Client: How does a binder grip a mostly helical surface where small nonpolar side chains lie among charged and polar ones? That is the site on this dinitrogenase iron-molybdenum cofactor biosynthesis domain-containing protein from Archaeoglobales.

The target sequence, possibly a single domain, is: MRIAATTLKGGIDDIVTPQFGRTATFTIVDYDGGVKNVEVVENRAASQSSGAGIAAAQMLVDKKVEVLLTGHVGPKAMNVLRAAGIRAFVAEGLRVRDAVEKLLKGELEEITAPSSGMGKGMGRGMGGGRGRGMGGGMGGGRWR

The starting 78-residue minibinder is: QNFKSILGVMQYFIDLMIKVILKNKGKKNAEKALKKFMEKAFKEFVKEYKKASGEEVSDKEYKMMLKVIGSIAKNKAQ

Modelled complex:
Amino acid sequence: MRIAATTLKGGIDDIVTPQFGRTATFTIVDYDGGVKNVEVVENRAASQSSGAGIAAAQMLVDKKVEVLLTGHVGPKAMNVLRAAGIRAFVAEGLRVRDAVEKLLKGELEEITAPSSGMGKGMGRGMGGGRGRGMGGGMGGGRWR
Amino acid sequence: QNFKSILGVMQYFIDLMIKVILKNKGKKNAEKALKKFMEKAFKEFVKEYKKASGEEVSDKEYKMMLKVIGSIAKNKAQ
């Protein structure tokens, strides 16, 4: 299983960052009964004025990533990831190592809807960080 | 609201069509058929995105989407 996490410096002990398209690095983990390889890739698209999320998704497709560990995904990037069959899970704030373990135990919430800036709810703004993503239970929510 | 429902329906049809095209593997251009289907699906996404969000997908962004569709089709046809 090929897993990408959004990270800062990168590495299996680095923290999963909240933003997909603008993350500094991706930490790519090959998992097969254990961690078999860890690769850190700089996200050269992070500073683009437009299309950063689409460019990041392109890179994950090129790396044949199957699973994404992040916090939030914008709607344009999400459309690409879903077409690729890349499943995304909420893991921000966890170490990559711990996020991979939780993923394998089925303990991470799947991101099934894009983050839409639900900051209208003062003081909370939590949606995708707890259980299901915002709009969870809408169509297309189950990846198999 | 309708955007999320439409997106879910579009994803369902994309998943179904990918399975149908791959089941016919070895008959014809599975990669080309996947690419053509996904291009049509992404055109509909762009229309629905504008209607729901009031934002446009720029020409640059759409061109990037077309490129990634090619990569997806190639990966799935292998």

Consultant: It has to cover nonpolar residues such as target I54, V61, V80 and A83 while accommodating Q58, D62, K76 and R82. Every structure and binding outcome here is computed, not measured. We compare each mutant with the parent, the best design so far.

Client: What does K50R do? Binder K50, in helix 2, has no stable contact with the target.

Consultant: Predicted binding is essentially unchanged. Arginine finds no lasting partner either, so the parent stays.

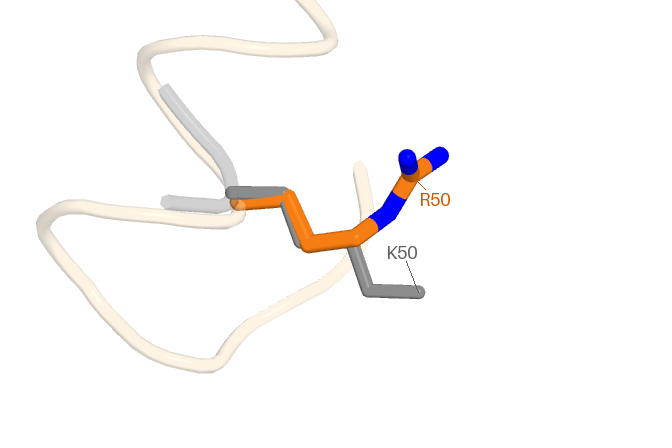
K50R, with no target residue near enough to draw; close-ups show old side chains in gray, new ones in orange and target residues in blue. In every panel, a dashed line is a polar contact in that particular model; the text goes by what most predictions agree on, which may be fewer bonds.

Client: And Y49E/E61D/M65Y? Binder Y49 rests on target P75 and K76. In helix 3, E61 touches target G51 and I54 and forms a salt bridge with K76, while M65 lies against I54 and K76.

Consultant: The combination is predicted to weaken binding. D61 keeps the salt bridge, and Y65 adds target V80 and a hydrogen bond to the K76 backbone. But E49 loses contact, the binder shifts, and its F42 leaves target N79, V80 and A83. The lost packing may outweigh the gains.

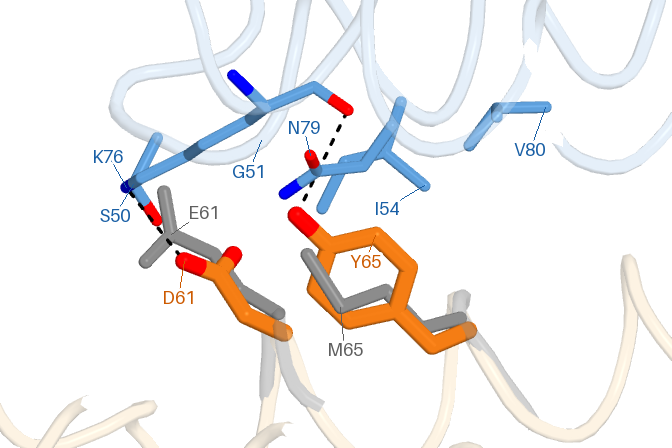
E61D and M65Y near target G51, I54, K76 and V80.

Client: What about E61Y/K67Q/N75Y? Besides the E61 salt bridge, this involves binder K67, which grazes target Q58, and N75, which hydrogen-bonds to target K64 and the V61 backbone.

Consultant: Here the prediction is much weaker binding, with no reliable pose. Replacing two polar anchors with bulky rings is a plausible cause, though the mutations cannot be separated.

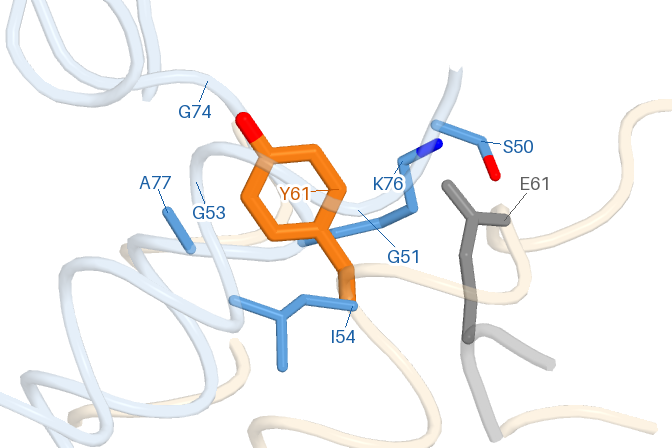
E61Y overlaid on the parent's pose, near target G51, I54 and K76.

Client: How does Q11R/I14L/S71M fare? In binder helix 1, Q11 touches target R82 and I14 touches A83. In helix 3, S71 hydrogen-bonds to target Q58.

Consultant: It is expected to weaken binding. L14 still meets A83, but R11 puts a positive charge beside target R82. M71 trades its hydrogen bond for packing on target Q58, V61 and D62, and binder V68 and N75 each lose a hydrogen bond. Repulsion and disturbed polar contacts could both contribute.

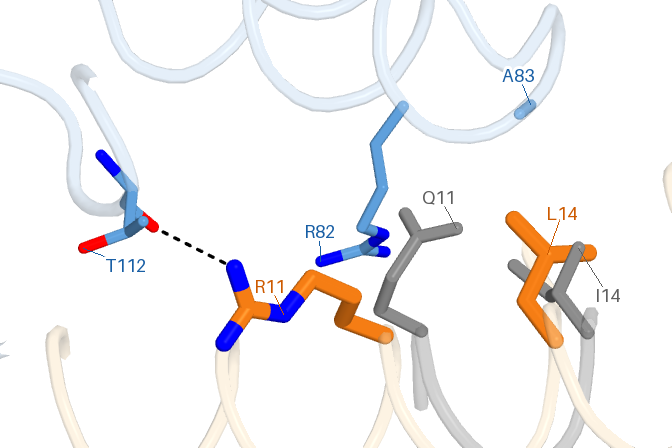
Q11R and I14L beside target R82 and A83.

Client: Suppose Y49M alone replaces the ring lying on target P75 and K76?

Consultant: Predicted binding weakens. Methionine reaches both residues, but binder F45 loses target K76, which now meets binder E55 and E56. Perhaps the rigid ring organizes this corner better than a flexible chain.

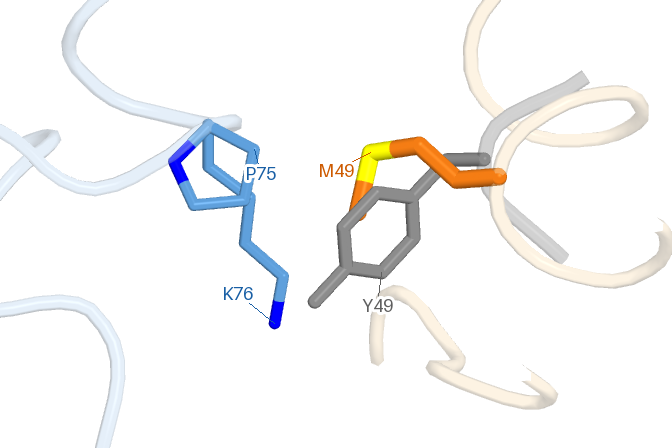
Y49M against target P75 and K76.

Client: What happens with Q11M, at the glutamine touching target R82?

Consultant: The models show no real change in binding. Methionine spreads across target M78, N79, R82 and P114, but this broader contact brings no clear benefit, and the parent stays.

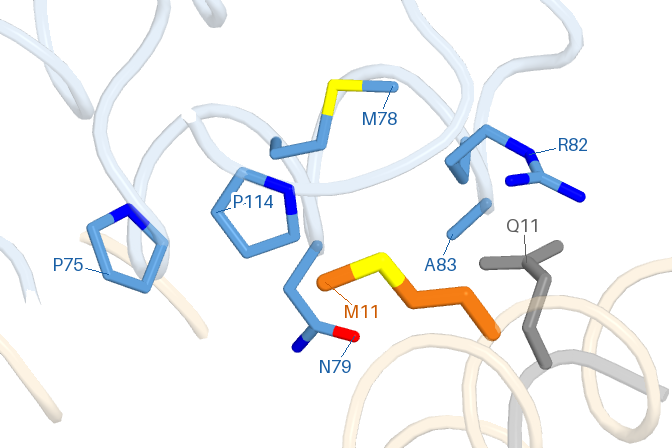
Q11M among target M78, N79, R82 and P114.

Client: And K76R? The binder's own K76, in helix 3, sits against target A84 and hydrogen-bonds to its backbone.

Consultant: That is predicted to leave binding about the same. Arginine still lies on A84 and bonds to the target A83 backbone instead, apparently an even trade.

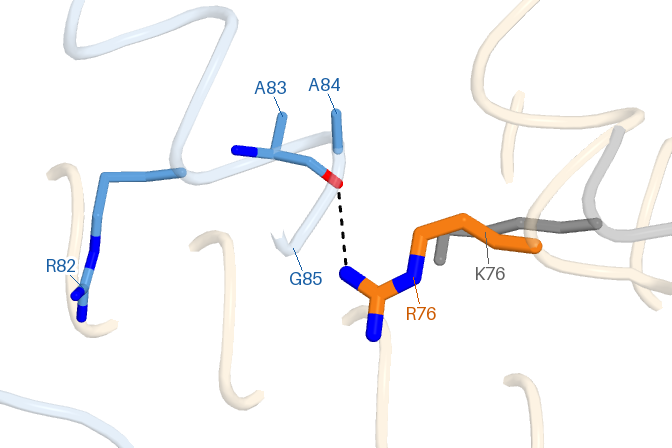
Binder K76R beside target A83 and A84.

Client: What does S71R do to the serine that hydrogen-bonds to target Q58?

Consultant: Binding is predicted to weaken, even though arginine forms a salt bridge with target D62. The pose moves, binder V68 loses its backbone hydrogen bond to Q58, and M65 leaves target K76. Fitting the long side chain seems to unseat helix 3.

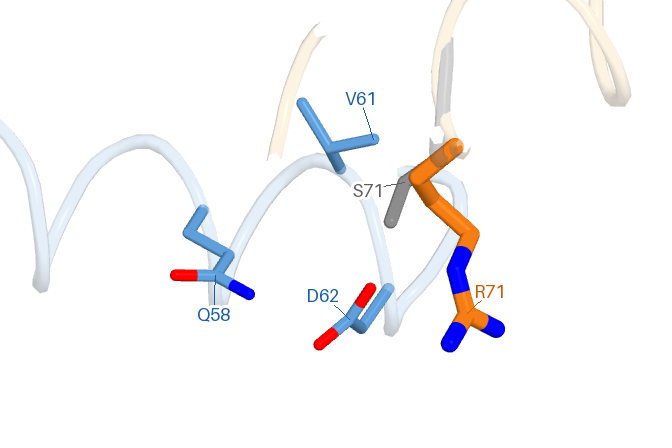
S71R near target Q58, V61 and D62.

Client: And S71W, at the same serine?

Consultant: Tryptophan is predicted to weaken binding sharply, and no dependable pose emerges. Together with the methionine and arginine mutants, this suggests that the position suits a small polar side chain.

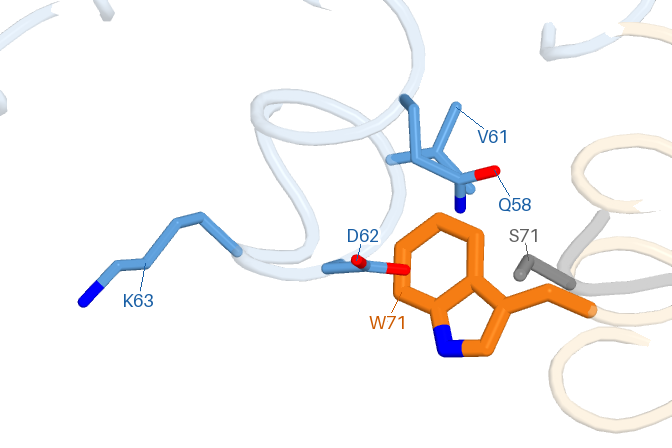
S71W overlaid on the parent's pose, near target Q58, V61 and D62.

Client: How about V57E/E61R/K67E? Binder V57, in the loop before helix 3, touches target K76, the salt-bridge partner of E61. K67 only brushes target Q58.

Consultant: Computed binding is far weaker, and the binder's placement is uncertain. R61 would confront target K76 with a like charge, a reasonable suspect, but the other two mutations may contribute.

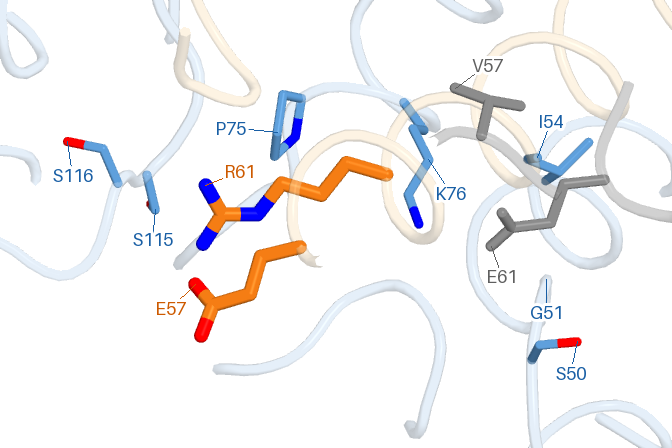
E61R and V57E overlaid on the parent's pose, near target I54, P75 and K76.

Client: What of Q11R/I14V/K60F? Binder Q11 and I14 meet target R82 and A83, and K60 just skims target Q48 and S50.

Consultant: The set is predicted to weaken binding greatly. F60 settles on S50, but the pose shifts, neither R11 nor V14 holds a contact, and binder F42 loses target N79. A like charge near R82 and a shorter side chain at A83 may together loosen helix 1.

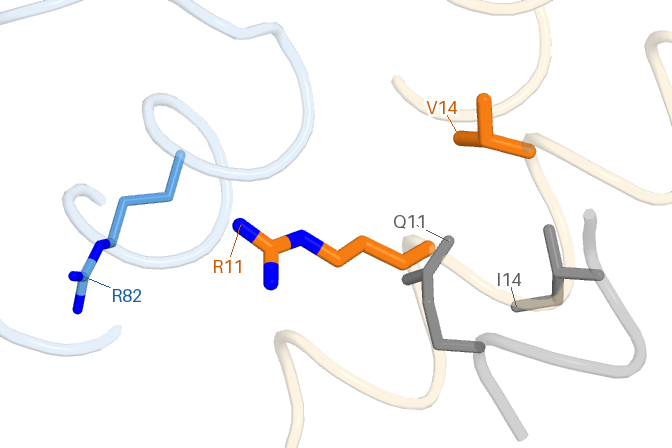
Q11R and I14V near target R82, with the parent overlaid on the new pose.

Client: And Q11M/V68A/K76R? Binder Q11 touches target R82, and binder K76 meets A84. V68 rests on target Q58 and V80, with a backbone hydrogen bond to Q58.

Consultant: Together they are predicted to strengthen binding, and this mutant becomes the parent. M11 covers target P75, M78, N79, R82 and P114, R76 bonds to the A83 backbone, and A68 keeps the hydrogen bond while losing valine's packing. Q11M and K76R were each neutral alone, so the smaller residue may help helix 3 settle. Without V68A on its own, though, a joint effect is just as possible.

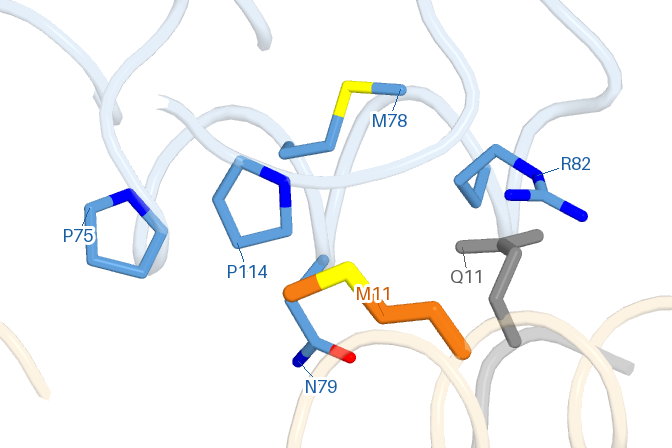
Q11M near target P75, M78, N79, R82 and P114, with the previous parent overlaid on the new pose.

Client: What does I72A do? Binder I72 nestles among target V61, A83 and A84.

Consultant: A large loss of binding is predicted. Alanine still touches V61 and A84 but misses A83. The binder shifts, its M11 leaving target P75 and P114 and its F42 leaving V80. This nonpolar patch probably needs isoleucine's bulk to fill it.

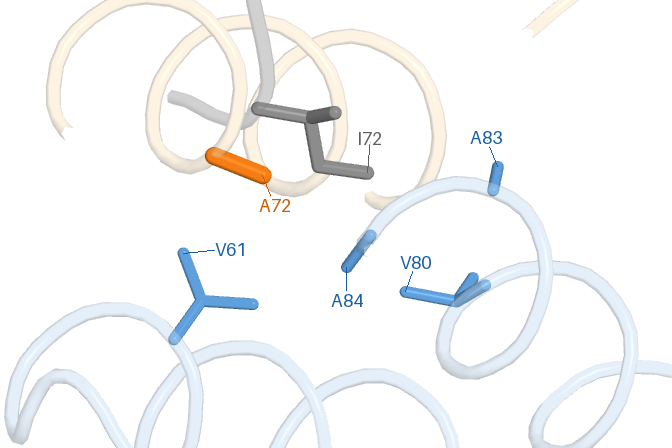
I72A among target V61, V80, A83 and A84.

Client: And F3Y/I18Y/F45M? Binder F3 touches target P75, I18 touches A83, and F45 lies across P75, K76 and N79.

Consultant: These are expected to weaken binding severely. With no trustworthy pose, there are no new contacts to explain why, and no single mutation can be blamed.

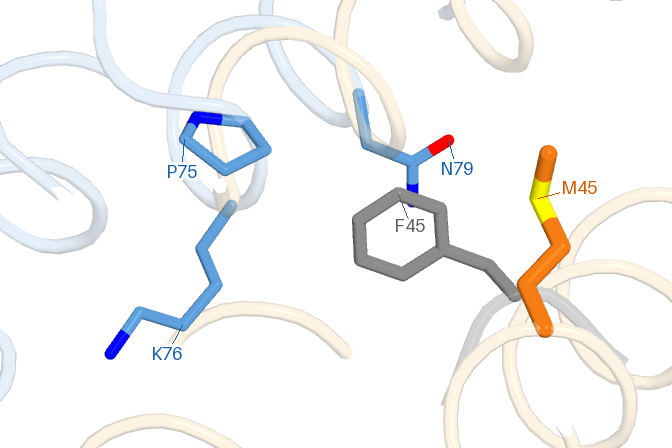
F45M overlaid on the parent's pose, near target P75, K76 and N79.

Client: What about V57D, at the loop valine touching target K76?

Consultant: Aspartate is predicted to strengthen binding, so it joins the parent. It keeps the contact and adds a salt bridge, likely favorable beside this positive charge. The pose also shifts: binder I6 gains target N79 and L7 gains R82 and A83, while M11 leaves P75, M78 and N79. The earlier V57E came with E61R and K67E, so it says little about an acid here.

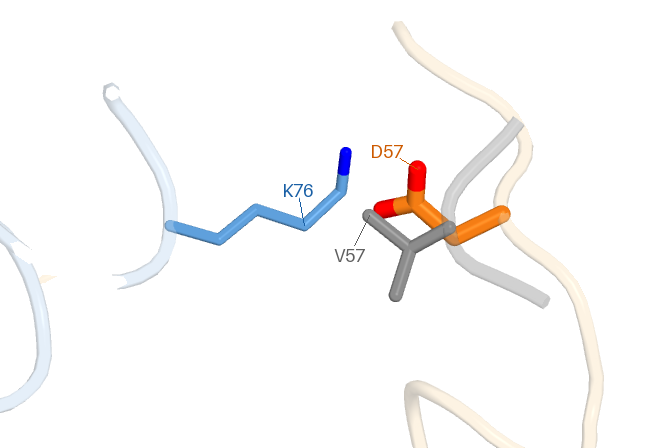
V57D beside target K76.

Client: And S58D? This binder loop serine has no consistent contact with the target.

Consultant: Modelled binding hardly moves. D58 grazes target S50 and binder E61 gains a hydrogen bond to the G51 backbone, apparently too little to matter. The parent stays.

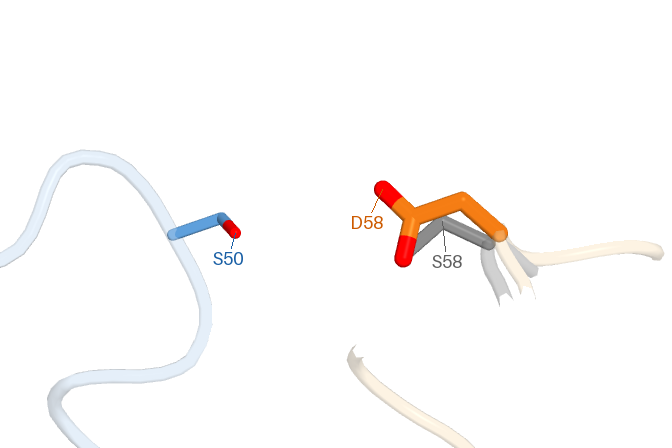
S58D near target S50, with the parent overlaid on the new pose.

Client: Which design comes out best?

Consultant: The one carrying Q11M/V57D/V68A/K76R. It has a confidently modelled interface and is predicted to bind far more strongly than the starting design.

Its sequence is: QNFKSILGVMMYFIDLMIKVILKNKGKKNAEKALKKFMEKAFKEFVKEYKKASGEEDSDKEYKMMLKAIGSIAKNRAQ

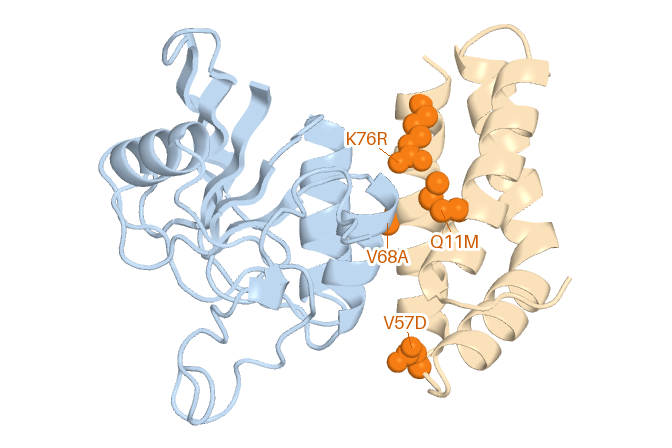
The final complex, with the target in pale blue, the binder in pale orange and mutated side chains as orange spheres.

Client: So what does this target want from a binder?

Consultant: The predictions favor acidic side chains at binder 57 and 61, both pairing with target K76. They favor substantial nonpolar bulk at 72, as isoleucine provides over target V61, A83 and A84, and tyrosine over methionine at 49. Binder 71 is best small and polar, hydrogen-bonding to target Q58 and D62, and alanine suits 68 in the company of M11 and R76.

In the final model, binder M64 and M65 cover target I54, N75 bonds to target K64 and the V61 backbone, and helix 1 lays I6, L7, M10 and M11 along target N79 to A83.

The predictions argue against enlarging binder 71 or trimming 72 to alanine. Less certainly, since those mutations came in groups, they discourage positive charges facing target K76 or R82.